Researcher: The target is the phage infection protein from Lactobacillaceae.

Target sequence: MEADKVKAIFSTDEDGYITGYQQEFWDGKEWQTPFDTTDAVEVAPGDIDTIVMGATKLIDGQFVLDTSKQAELEAEANKVIPTPEQQMINALGLQNAQLAAKVTTLTEKLGGES

Starting minibinder: GVLAEIEFNNTTFRVEREDGEYRIYVRLPGEDEFREAEIKYVDEEPIYGNTPYVLRFIAYVEDKNGDEPAYTAINMFPRRQ

Modeller: All structures and outcomes here are computed predictions, not measurements.

Researcher: What does N9Q, in a binder loop, do?

Modeller: Predicted affinity rises, making this variant the current lead. Both side chains touch target I9, but glutamine also meets target D36 and hydrogen-bonds to its backbone. The extra methylene probably gives the amide the necessary reach.

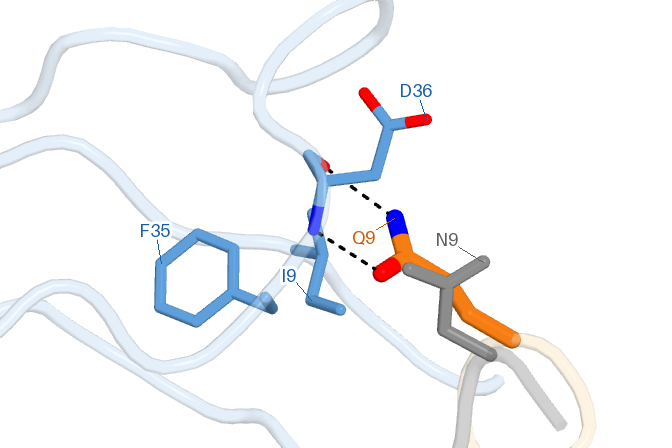
Binder N9Q near target I9, F35 and D36, with the old side chain gray, the new one orange and target residues blue. Only one of the repeated predictions is pictured each time, with dashes for its possible hydrogen bonds; the text counts only contacts that most of the models share.

Researcher: And F8Y+Y48T, in the first strand and a loop?

Modeller: Predicted affinity falls sharply. In the current lead, binder F8 nestles among target I9, S11, G20, Y21 and Q22, while binder Y48 lies against target V52, L73, E74 and A77. The variant cannot be placed reliably. Burying a hydroxyl at 8 or removing the ring at 48 could be responsible.

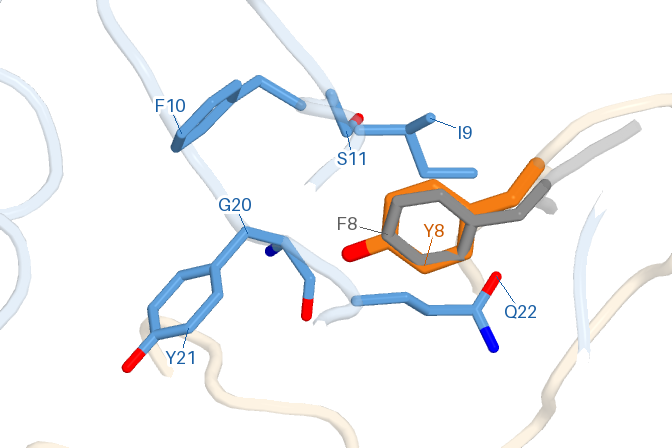
Binder F8Y among target I9 to S11 and G20 to Q22.

Researcher: What about F8P alone?

Modeller: It brings a large fall in predicted affinity, with no dependable binding arrangement. Proline lacks both the aromatic ring and a backbone NH, so it may empty F8's site and distort the strand.

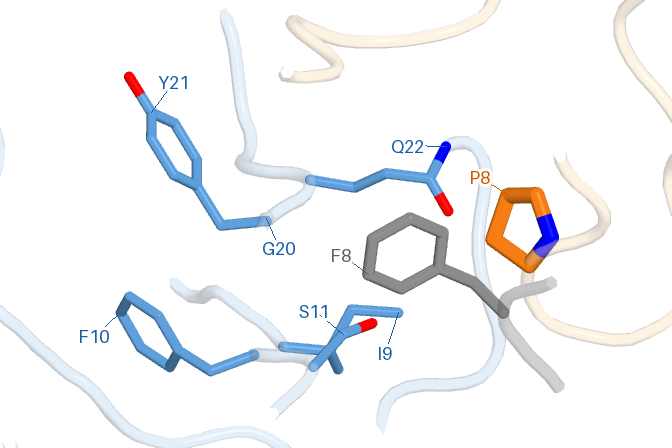
Binder F8P beside target I9, S11, Y21 and Q22.

Researcher: How does T72R+A73M, in the sixth strand, fare?

Modeller: Predicted affinity holds level, so the current lead stays. Binder T72 has a backbone hydrogen bond to target Q22 and touches target F25; arginine instead contacts target P34 and bonds to its backbone. Binder A73 only grazes the target, whereas methionine reaches target Q23 and F25. Losses, including binder I74's backbone bond to target Y21, may offset these gains.

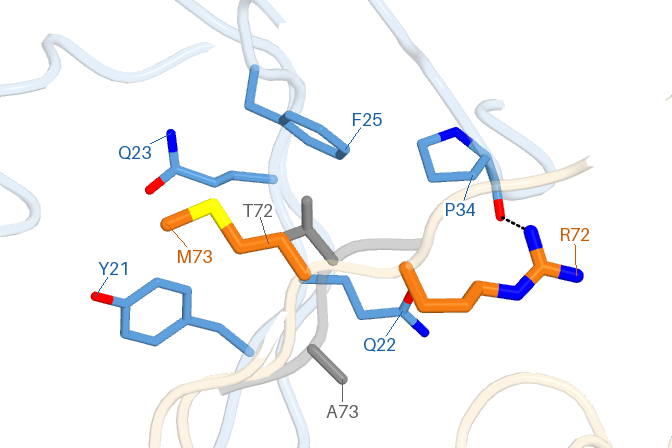
Binder T72R+A73M with target Y21, Q22, Q23, F25 and P34.

Researcher: And T72V?

Modeller: There is little change in predicted affinity. Valine, similar in shape but without the hydroxyl, merely brushes target Q22 and P34. Backbone bonds to target T19, Y21 and Q22 disappear, while binder N75 gains a hydrogen bond to target Y21, perhaps compensating in part.

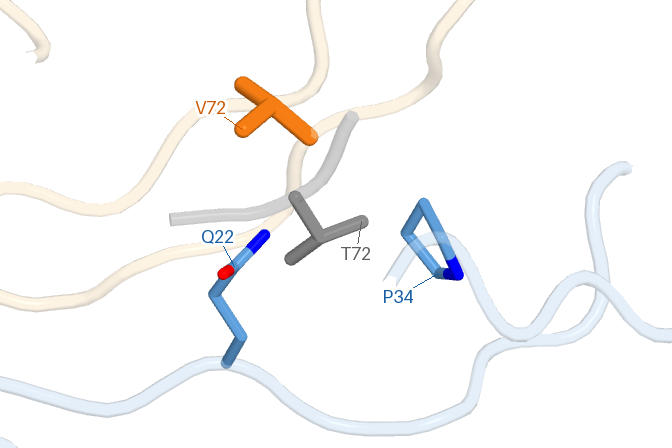
Binder T72V near target Q22 and P34, with the old binder overlaid on the new pose.

Researcher: Does the loop mutation I47V matter?

Modeller: Predicted affinity stays about the same. The shorter side chain loses isoleucine's contact with target M53, suggesting that this contact contributes little.

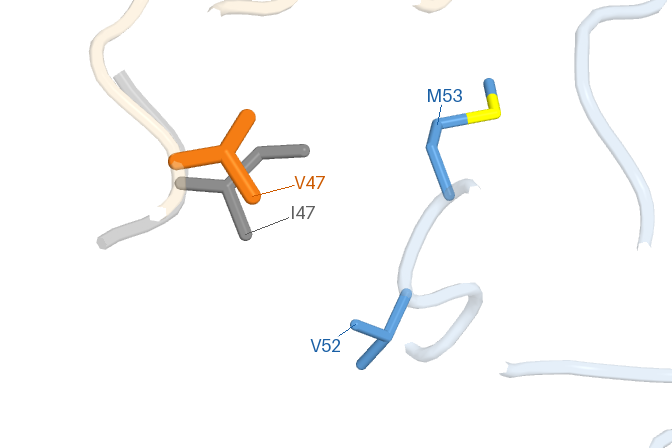
Binder I47V beside target V52 and M53.

Researcher: What comes of I58F+T72Q, in the fifth and sixth strands?

Modeller: Predicted affinity falls. Both original residues rest against target F25, and the variant has no trustworthy placement. Two larger side chains might crowd that ring, but neither mutation can be singled out.

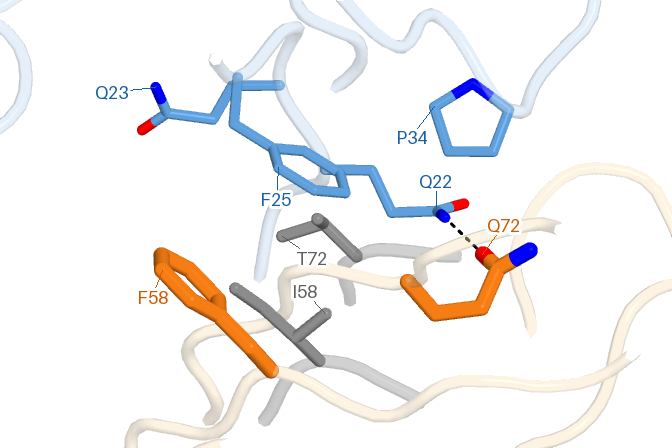
Binder I58F+T72Q with target Q22, Q23, F25 and P34.

Researcher: And I6V+F8G, both in the first strand?

Modeller: The fall in predicted affinity is steep, and the modelled complex is uncertain. Binder I6 has no consistent target contact to lose, so the likelier cause is glycine removing F8's packing and loosening the strand, though the pair leaves that unproven.

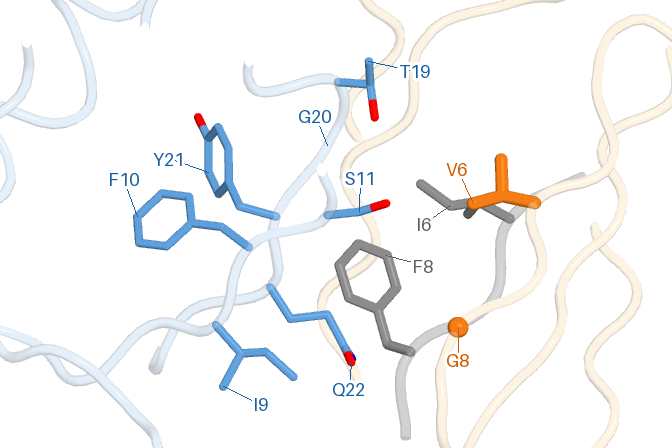
Binder I6V+F8G overlaid on the earlier pose, near target I9 to S11 and T19 to Q22.

Researcher: What about F13L, in the second strand?

Modeller: Here predicted affinity falls. Binder F13 only skims target Q22, and leucine makes no lasting contact. Elsewhere, binder T72 loses its bond to target Q22, and binder Y48 leaves target V52. Direct contact explains little; the ring may support the binder's own fold.

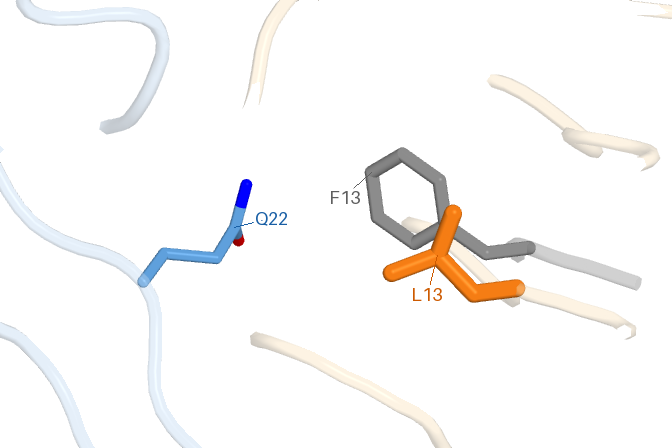
Binder F13L near target Q22.

Researcher: How does F8M compare?

Modeller: It leaves predicted affinity essentially unchanged, and the current lead keeps F8. Methionine retains all of phenylalanine's partners and adds target F10, suggesting that a flexible hydrophobic chain can replace the ring. Binder R56 gains a salt bridge to target D49, while binder T72 loses its bond to target Q22.

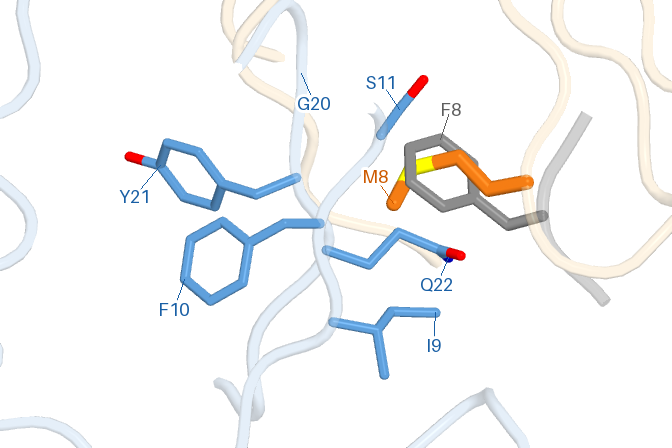
Binder F8M among target I9 to S11 and G20 to Q22.

Researcher: And F8M+Y71A, adding a sixth-strand mutation?

Modeller: Again, predicted affinity hardly moves. Binder M8 touches target I9, F10, S11 and Y21, and alanine at 71 trades tyrosine's contact with target P34 for target F25 and Q32. Since F8M alone is also neutral, the ring at 71 seems dispensable here.

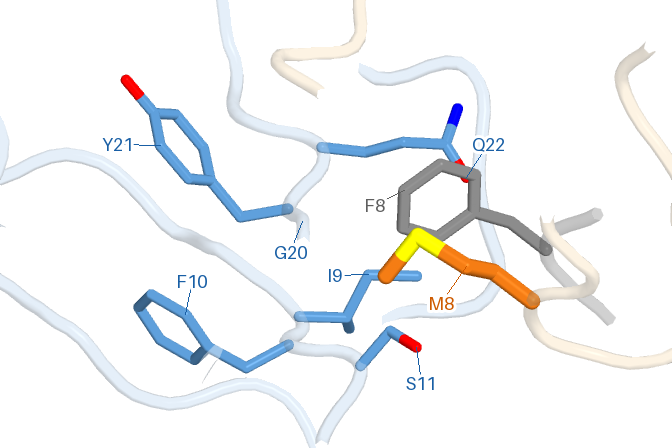
Binder F8M in this variant, with target I9, F10, S11 and Y21.

Researcher: What happens with F8Q?

Modeller: Predicted affinity falls, and no reliable complex emerges. Glutamine is roughly methionine's size but polar, so F8's site beside target I9 and Y21 probably needs hydrophobic character as well as bulk.

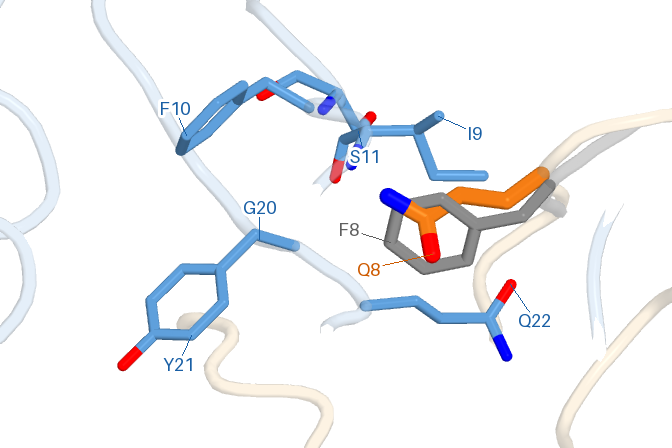
Binder F8Q overlaid on the earlier pose, near target I9 to S11 and G20 to Q22.

Researcher: What does A70V do on the sixth strand?

Modeller: Predicted affinity is about even with the current lead, which keeps alanine. Valine gives up alanine's contacts with target F25 and Q32, but binder Y71 picks up both. Binder A73 also takes over binder T72's contact with target F25. Neighbours can apparently cover this patch for one another.

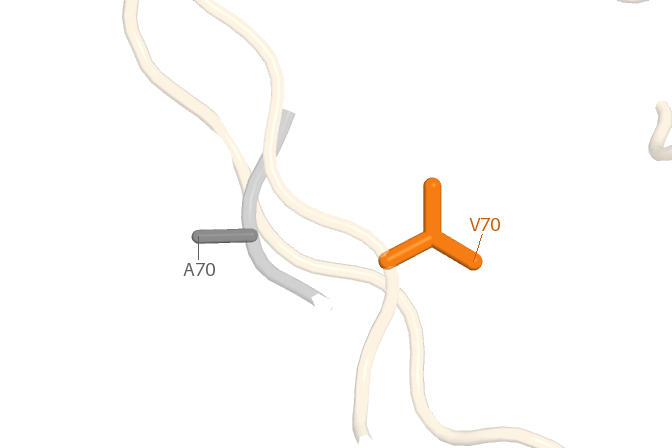
Binder A70V, with the old binder overlaid on the new pose and no target residue close enough to draw.

Researcher: And I74T, further along that strand?

Modeller: Predicted affinity rises, and this becomes the current lead. Threonine keeps isoleucine's packing and backbone-to-backbone hydrogen bond with target Y21 and adds contact with target M53. Both are branched, strand-friendly residues; the smaller, more polar one may better suit this spot.

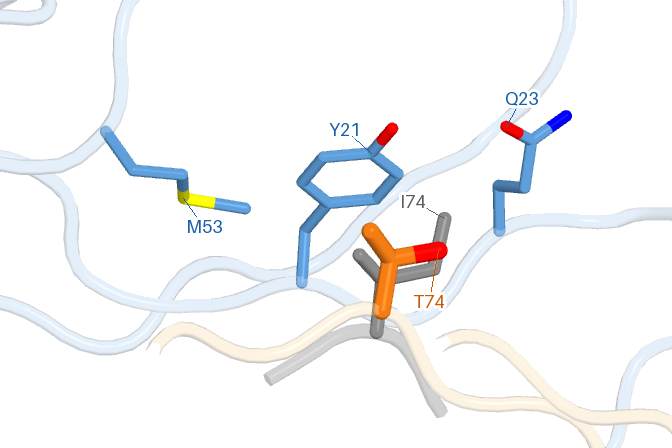
Binder I74T with target Y21, Q23 and M53.

Researcher: What about Y71E+M76L, also in the sixth strand?

Modeller: Predicted affinity falls a long way. Binder residue 71 moves from target P34 to F25. Binder M76 pairs its backbone with target T19 and touches target T19, M53 and G54, whereas leucine scarcely meets T19. The binder shifts, losing contacts with target D27, Q70 and L73. Leucine's branching or the new charge beside an aromatic ring could be the cause.

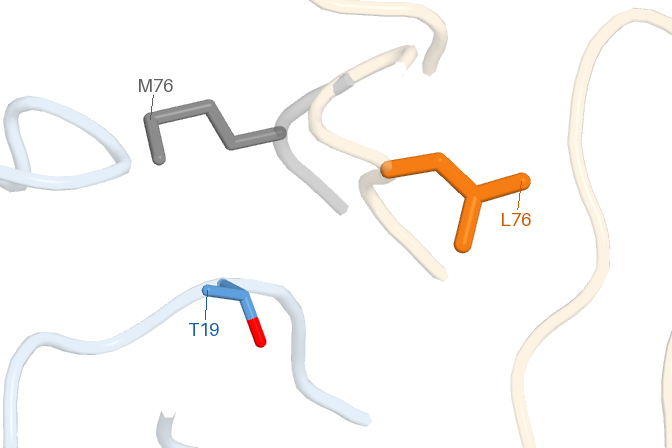
Binder M76L near target T19, with the old binder overlaid on the new pose.

Researcher: And R56K+T72N, in the fifth and sixth strands?

Modeller: With this pair predicted affinity rises, and both are kept. Binder R56 only brushes target Y21, and lysine has no persistent contact. Asparagine at 72 preserves threonine's backbone bond to target Q22 and contact with target F25, adding a hydrogen bond to target Q23's backbone. That bond plausibly helps, but neither mutation is isolated.

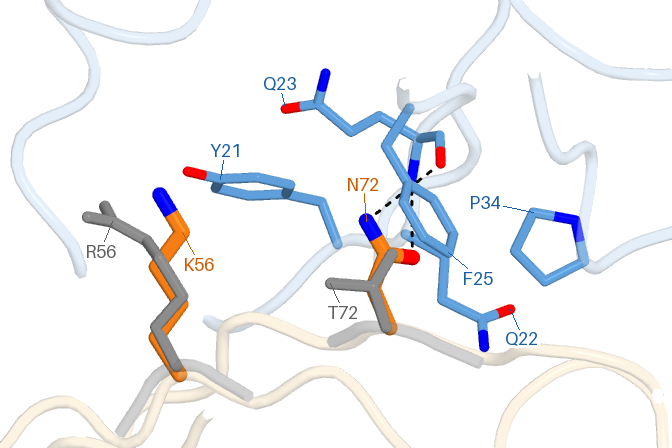
Binder R56K+T72N with target Y21, Q22, Q23, F25 and P34.

Researcher: Which design is best overall?

Modeller: N9Q+R56K+T72N+I74T, which has a confidently modelled interface and predicted affinity far above the start.

Final sequence: GVLAEIEFQNTTFRVEREDGEYRIYVRLPGEDEFREAEIKYVDEEPIYGNTPYVLKFIAYVEDKNGDEPAYNATNMFPRRQ

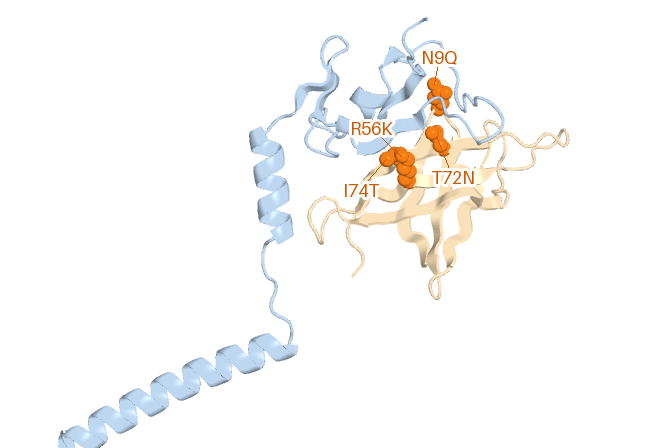
The final complex, with the target pale blue, the binder pale orange and changed side chains as orange spheres.

Researcher: What does this target want from a binder?

Modeller: The predictions favor a strand whose positions 72, 74 and 76 make backbone bonds to target Q22, Y21 and T19. Threonine suits 74, methionine at 76 reaches target M53 and G54, and asparagine at 72 does well alongside lysine at 56. Binder position 8 prefers a large hydrophobic side chain, phenylalanine or methionine, and glutamine at 9 reaches target D36. Binder positions 47, 70 and 71 tolerate some change.

The predictions also favor keeping binder F13 and avoiding proline or glutamine at 8. Tyrosine or glycine at 8, Y48T, I58F, Y71E, T72Q and M76L deserve caution, although each appears only in a pair, so its share of the predicted loss is unknown.